User: How does a binder grip a surface crowded with carboxylates, which are costly to pull away from water? My target is a DUF551 domain-containing protein, and my binder is a nanobody.

Target: MKTAIQHLESVANFMRGVRLDPRTPSDVRAAIDGRTDAIDEFTESNGWIPVTDALPEDDDHIIMCDENGGRFSGRGSVLKHNLKKPEPTHGKTTRYTHWQLMPEAPL

Starting nanobody: QVQLQESGGGLVQPGGSLRLSCAASGFTFSDYNMGWFRQAPGKEREFVAASRSIRGSTNYADSVKGRFTISTDNAKNTVYLQMNSLNSGDTAVYYCAALPARRRIIGREWAYRYWGQGTQVTVSS

Modelled complex:
Amino acid sequence: MKTAIQHLESVANFMRGVRLDPRTPSDVRAAIDGRTDAIDEFTESNGWIPVTDALPEDDDHIIMCDENGGRFSGRGSVLKHNLKKPEPTHGKTTRYTHWQLMPEAPL
Amino acid sequence: QVQLQESGGGLVQPGGSLRLSCAASGFTFSDYNMGWFRQAPGKEREFVAASRSIRGSTNYADSVKGRFTISTDNAKNTVYLQMNSLNSGDTAVYYCAALPARRRIIGREWAYRYWGQGTQVTVSS
């Protein structure tokens, strides 16, 4: 079963394929850009971001996920420091793989 | 009309340095993150480096970290890629690309909206 984020990502990927087709008119390409930007901004703020795709700003409040599924909160600088560490050889590393912005506090 | 024009490519010896430039027009430069990608013959285009417009933070591919430096000149609407300690694995066509500043994912080709024509960099003895 796909989550709502996964469905939105699938829709954005479909639109990117249409945008790349050389037969796609320029006004359709522009409409696709607006819609994929909106989807991507939502998924970037509400979903897991691989560290290979982006890094947070140093002072961002984030939730981090390591390769074992452990979740931790902290600043973006904590994630960046973790990525600089030498990798242990045992396969049970605490290296972070994904992050997301911490949700806003409730009103 | 958005235009991105790369320059500064060429032939360089291993261990040498080269500086690429990309002049941008047709959009408000401060509203976009700027990135560099490269494509070697027979390979897919890969991320090299990106600079965020809002805070100036940078991201680099692991293969170029410590050797390449991305920078921008907002007054000239230009992004640069300083490439040091070049080796044969850096031979590729280098592309400049632009992505709206609000986007967080800057390391994926599919995120970028505007692309330059590319400039060839060849590292050979």

Expert: It has to replace that water with suitable partners while fitting the surface's shape. Every structure and outcome here comes from computation, not from an experiment. Numbering runs sequentially along each chain, with no antibody scheme, and substitutions are always in the binder.

User: Give me a call on R104→V with I105→V, both in CDR3: keep, cut, or indifferent?

Expert: Keep; predicted binding improves. Binder R104 pairs with target D60 and lies against E44, I49 and L101. Valine gives up that salt bridge but retains the backbone hydrogen bond to target E44, packing against it and W99. Binder V105 still touches target E44 and D53, though its backbone bond goes. Compact side chains may fit this stretch better, and both carry forward.

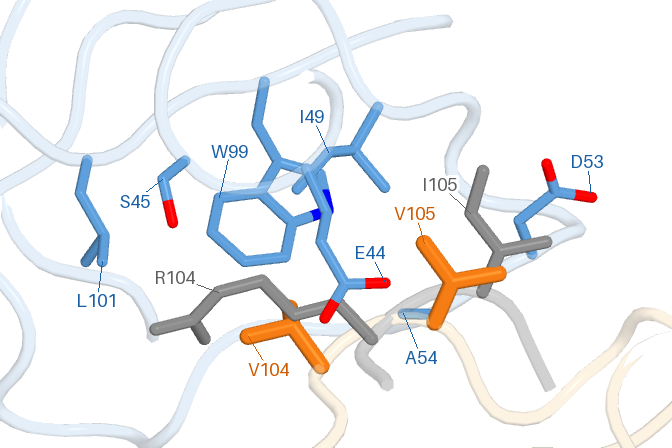
R104→V and I105→V near target E44, D53 and W99, with old side chains gray, new ones orange and target residues blue. These views use one predicted model apiece and draw its polar contacts as dashes; the text counts only contacts that most of the models share.

User: True or false: adding S57→R and R113→Y gives looser binding than the best design so far.

Expert: True, predicted binding is far weaker. Binder S57, in CDR2, hydrogen-bonds to target E57, while R113, in CDR3, pairs with target D33 and D37. The candidate has no reliable pose, so the loss of those salt bridges is only a plausible cause.

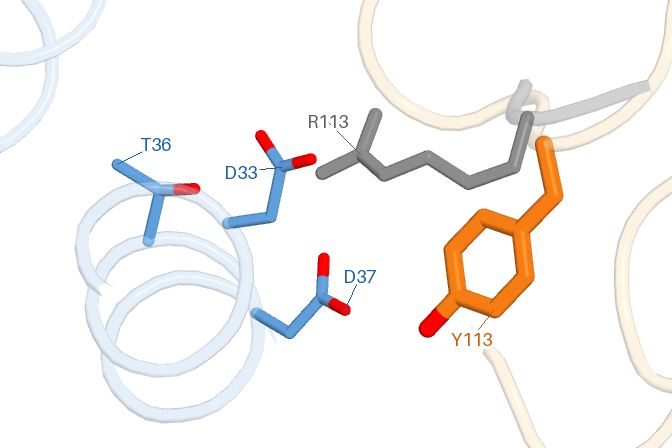
R113→Y laid onto the earlier pose, near target D33, T36 and D37.

User: True or false: with V104→R, V105→G and W110→R, the nanobody no longer binds as well.

Expert: True, it is predicted to bind less well. The pose changes, with binder positions 104 and 105 leaving target E44 for E41. Binder W110 rests on target R16 and D40, whereas arginine there finds no lasting partner.

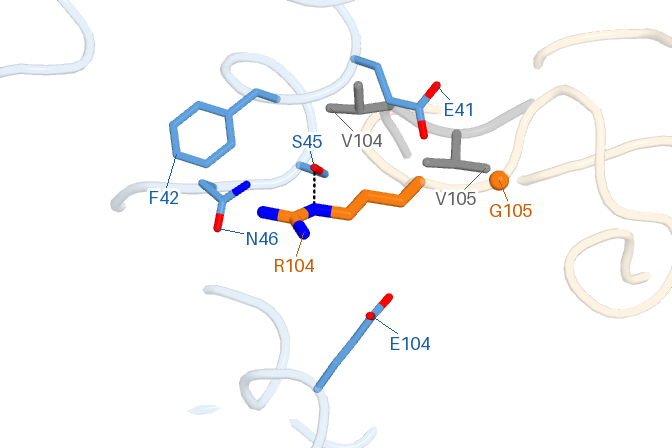
V104→R and V105→G near target E41 and S45, with the old binder laid onto the new pose.

User: Where does a candidate with V104→W, V105→H and R108→N stand against the best design so far?

Expert: Far behind in predicted binding, with no dependable placement. Two rings may crowd the space that the valines occupy beside target E44, and neutral asparagine cannot reproduce binder R108's salt bridge to target D53.

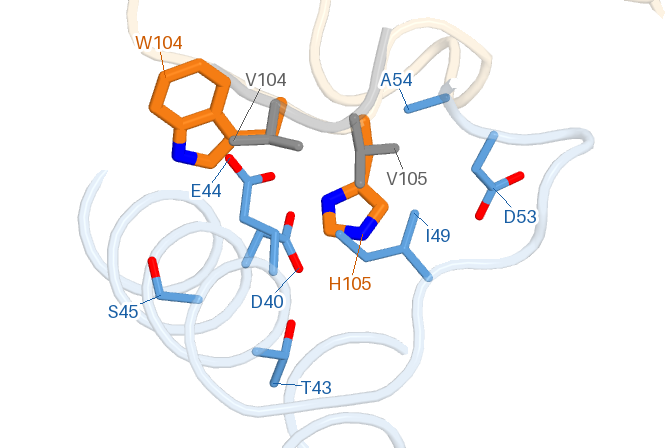
V104→W and V105→H on the earlier pose, near target E44, I49 and D53.

User: Is binding worse or better with I106→L and R113→Q?

Expert: Much worse, by prediction, and no clear complex emerges. Binder I106 holds target D53 backbone to backbone, which leucine could also do in principle. Glutamine removes the charge facing target D33 and D37, making it the likelier culprit.

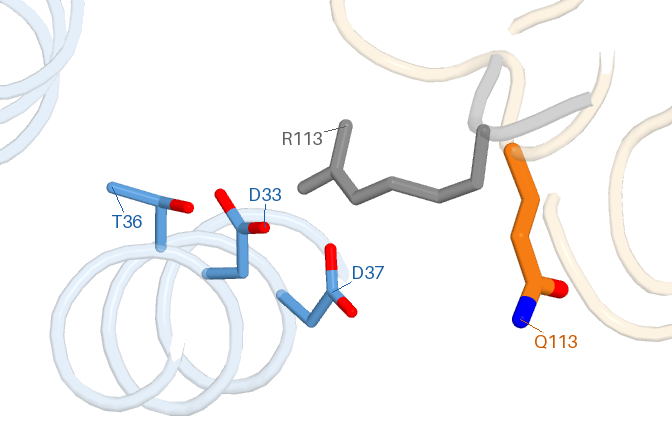
R113→Q on the earlier pose, near target D33 and D37.

User: Keep, cut, or indifferent: G107→E with W110→Y?

Expert: Cut; predicted binding falls sharply, leaving the pose uncertain. Binder G107 bonds to the backbone of target D53, so glutamate there could bring like charges together. Tyrosine also offers target R16 and D40 a smaller ring.

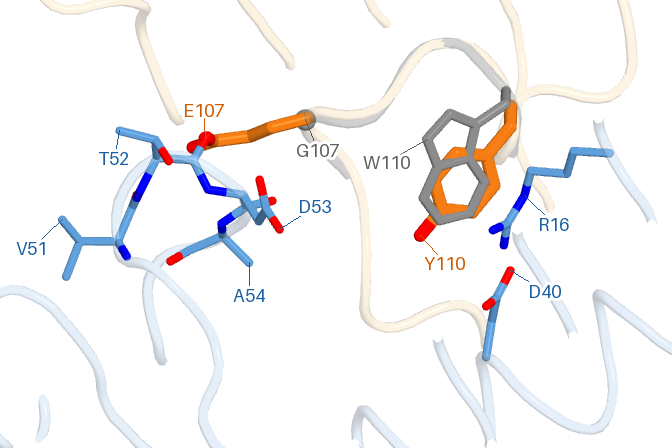
G107→E and W110→Y on the earlier pose, near target R16, D40 and D53.

User: True or false: the I106→Q, R108→K candidate binds less tightly.

Expert: True, far less tightly in the prediction. Both original residues engage target D53, through backbone at binder 106 and a salt bridge at 108. Lysine keeps the charge, so arginine's shape or isoleucine's influence on the loop may matter, but no trustworthy pose settles it.

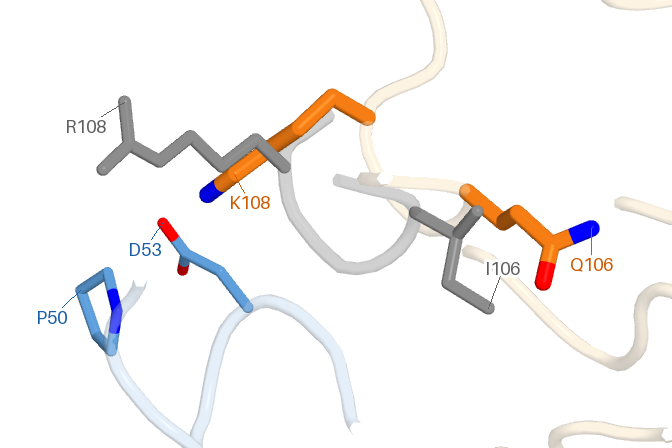
I106→Q and R108→K near target P50 and D53.

User: True or false: with R102→K and V105→R, binding falls short of the best design so far.

Expert: True, computed binding is weaker. Binder R105 gains salt bridges to target E9 and D53 and a hydrogen bond to T43. However, binder 102 loses its bridge to target E41, and binder R103 and W110 both let go of target D40. The new pairs apparently fail to repay those losses.

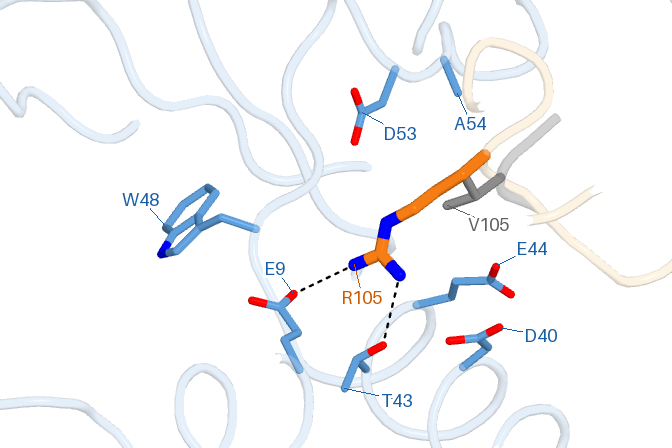
V105→R near target E9, T43 and D53.

User: Where does R55→K with R103→K stand?

Expert: Far behind, as modelled. Binder R55 leans on target E57, and binder R103 bridges target D37, D40 and E44. Both substitutions preserve charge, and without a settled pose the contacts do not explain the drop.

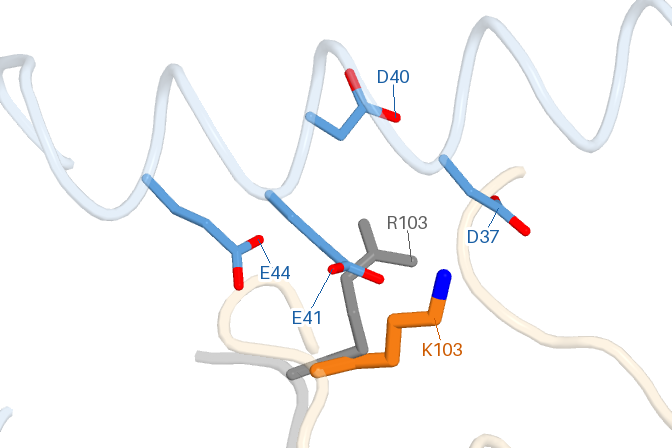
R103→K on the earlier pose, near target D37, D40 and E44.

User: Is binding worse or better with R55→K, R103→T and W110→E?

Expert: It is expected to be much worse, and no convincing arrangement appears. Threonine cannot supply binder R103's salt bridges, and glutamate puts an acid where tryptophan meets target D40. Either could hurt on this acidic helix.

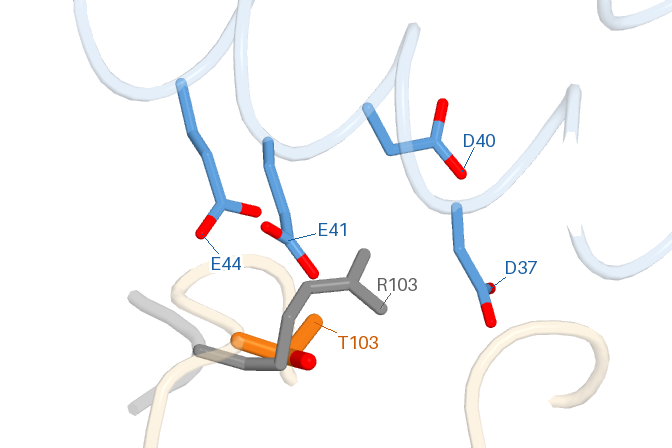
R103→T on the earlier pose, near target D37, D40 and E44.

User: Your call on G107→R with W110→Y: keep, cut, or indifferent?

Expert: Keep; modelled binding improves. Binder R107 retains the backbone bond to target D53, packs along T52, D53 and A54, and hydrogen-bonds to T52's backbone. Binder Y110 touches target R16 but not D40. In CDR2, R55 gains a bridge to target D60, while binder R52 and N59 release target L55.

This candidate differs from the G107→E, W110→Y one only at 107, so the predictions clearly prefer arginine to glutamate there. Both substitutions carry forward.

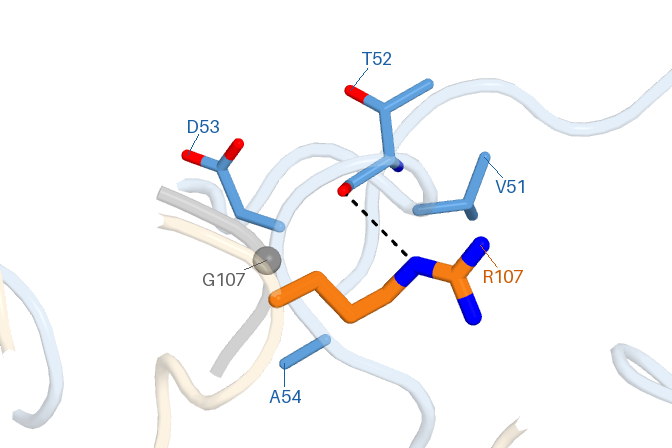
G107→R near target T52, D53 and A54.

User: True or false: R103→K, R107→F and Y110→W together loosen binding relative to that new best.

Expert: False; predicted binding is tighter. Binder F107 keeps the backbone bond and extends the packing to target L55, suggesting that this spot rewards surface coverage without needing a charge. Binder K103 bridges target D37 and D40, losing E44 and sitting near the like-charged R16. Binder W110 rests on target R16, as tyrosine does. All three carry forward, with none separately credited.

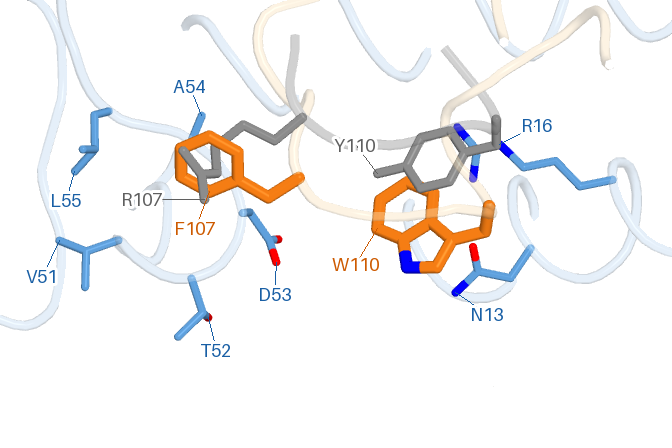
R107→F and Y110→W near target R16, T52, D53 and L55.

User: True or false: with S57→N and V104→R, the nanobody no longer binds as well.

Expert: True, modelled binding declines. Binder N57 preserves the hydrogen bond to target E57. Arginine at 104 exchanges valine's contacts with target I49 and W99 for L101, and binder R55 loses target D60. That nonpolar patch may suit valine better.

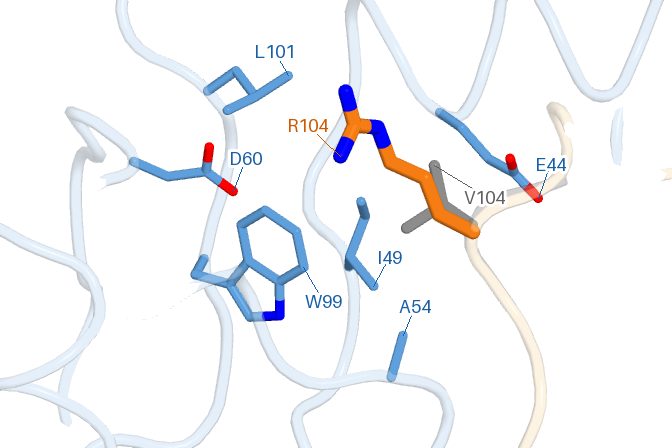
V104→R near target E44, I49, W99 and L101.

User: Where does R102→F with F107→W stand against the best design so far?

Expert: Far behind in the prediction, with no credible pose. Binder R102 only grazes target E41 and E44, though its charge may still attract them. Tryptophan might also overfill phenylalanine's place along target T52 to L55.

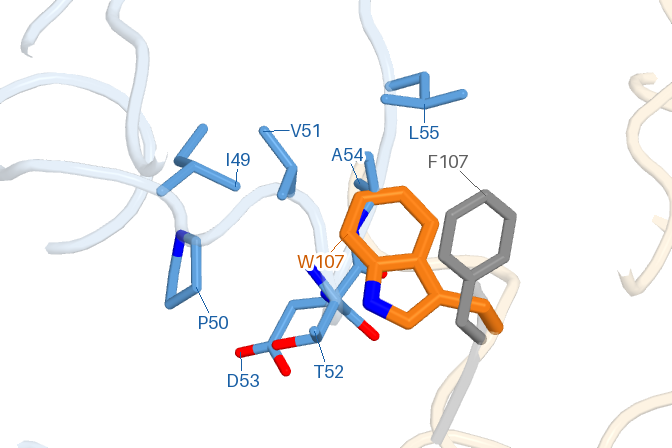
F107→W on the earlier pose, near target T52, D53 and L55.

User: Worse or better with N59→R and V104→I?

Expert: Much worse, as computed, and the placement is unreliable. Binder N59 just brushes target L55, while binder V104 nestles against target E44, I49 and W99. Both replacements are larger, so crowding is possible, but the contacts do not establish it.

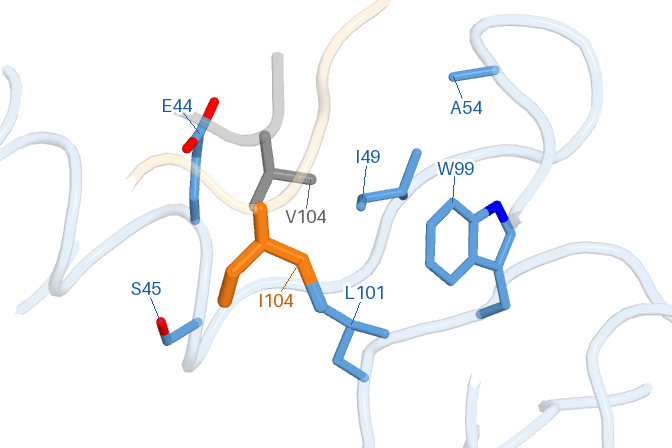
V104→I near target E44, I49 and W99.

User: Keep, cut, or indifferent on K103→Y with F107→W?

Expert: Cut; expected binding drops steeply, with no well-defined complex. Tyrosine cannot replace lysine's salt bridges to target D37 and D40. Tryptophan at binder 107 is again suspect, though it again comes with another substitution.

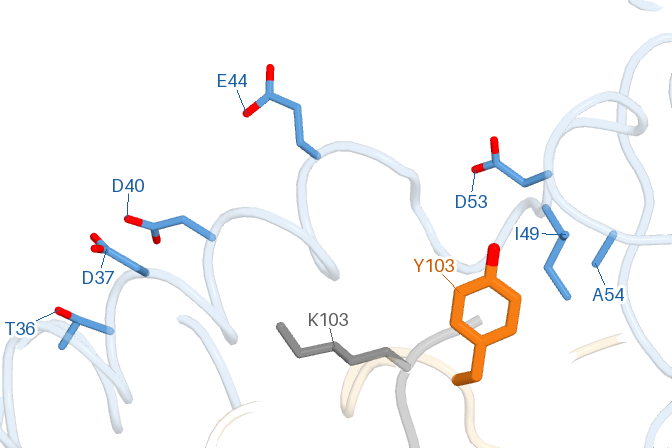
K103→Y near target D37, D40 and E44.

User: True or false: the candidate with R52→Y, W110→A and Y114→D binds less tightly.

Expert: True, by a wide predicted margin, and its pose is unresolved. It removes the charge paired with target E57 and the ring covering target R16. Binder Y114 barely reaches target R19, but aspartate there adds negative charge near an acidic surface. Any of these could contribute.

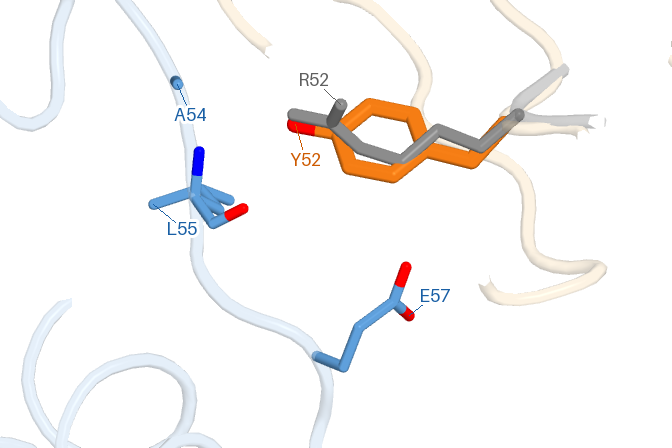
R52→Y on the earlier pose, near target L55 and E57.

User: True or false: with V105→Y, F107→L and R113→D, binding no longer matches the best design so far.

Expert: True, computed binding is far poorer, without a secure pose. Aspartate at binder 113 probably repels target D33 and D37, arginine's partners. The other substitutions may disturb packing around target D53.

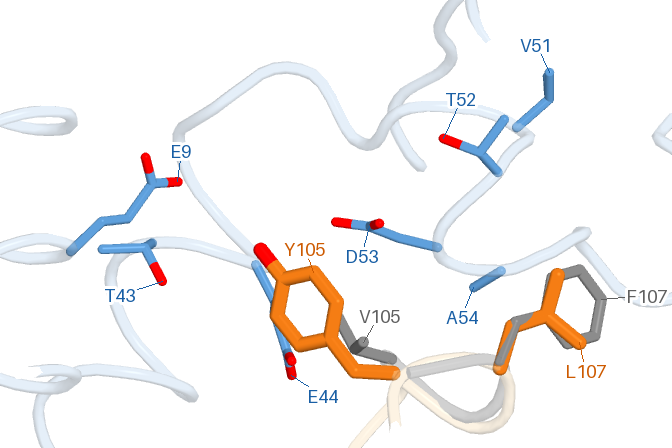
V105→Y and F107→L on the earlier pose, near target E44, D53 and A54.

User: Where does S57→H with R113→Y stand?

Expert: Far behind in expected binding, with its position uncertain. Histidine may disrupt serine's hydrogen bond to target E57, and tyrosine lacks the charge to pair with target D33 and D37. The two effects cannot be separated here.

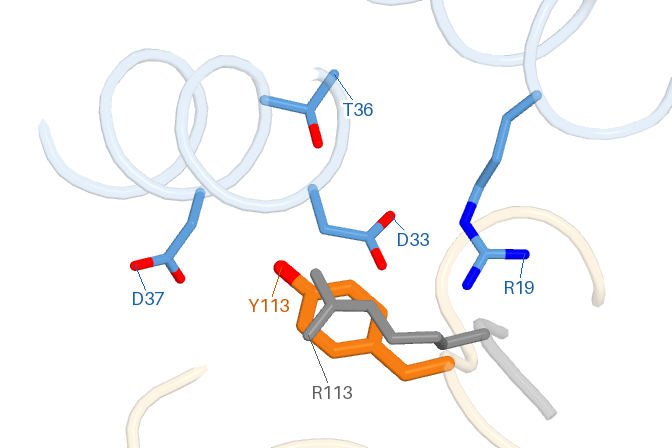
R113→Y near target R19, D33 and D37.

User: Which design is best overall, and what does this target want from a binder?

Expert: The best carries R103→K, R104→V, I105→V and G107→F relative to the start. It is predicted to bind far better, with a confidently modelled interface.

Final nanobody: QVQLQESGGGLVQPGGSLRLSCAASGFTFSDYNMGWFRQAPGKEREFVAASRSIRGSTNYADSVKGRFTISTDNAKNTVYLQMNSLNSGDTAVYYCAALPARKVVIFREWAYRYWGQGTQVTVSS

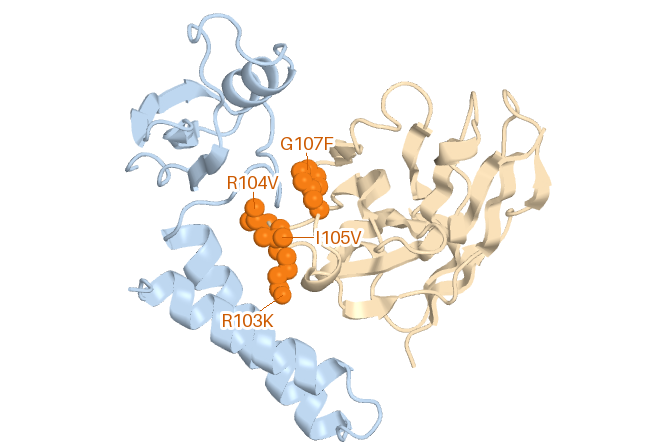
The whole final complex, with the target pale blue, the binder pale orange and side chains that differ from the start as orange spheres.

The predictions favor positive side chains facing the target's acids: binder R52 at target E57, R55 at D60, K103 at D37 and D40, R108 at D53, and R113 at D33 and D37. Binder S57 adds a hydrogen bond to target E57.

Between those charges, binder residues 104 to 107 fasten their backbone to target E44 and D53. The favored side chains are compact and nonpolar at 104 and 105, with isoleucine retained at 106 and phenylalanine at 107 covering target T52 to L55. An aromatic ring at binder 110 rests on target R16.

The predictions disfavor candidates that lose the positive charge at binder 103 or 113, put acids at 107, 110 or 113, enlarge the valines, or place tryptophan at 107. Extra arginine is no general remedy, even on this acidic site. Because the substitutions come in groups, these preferences for individual positions remain inferences.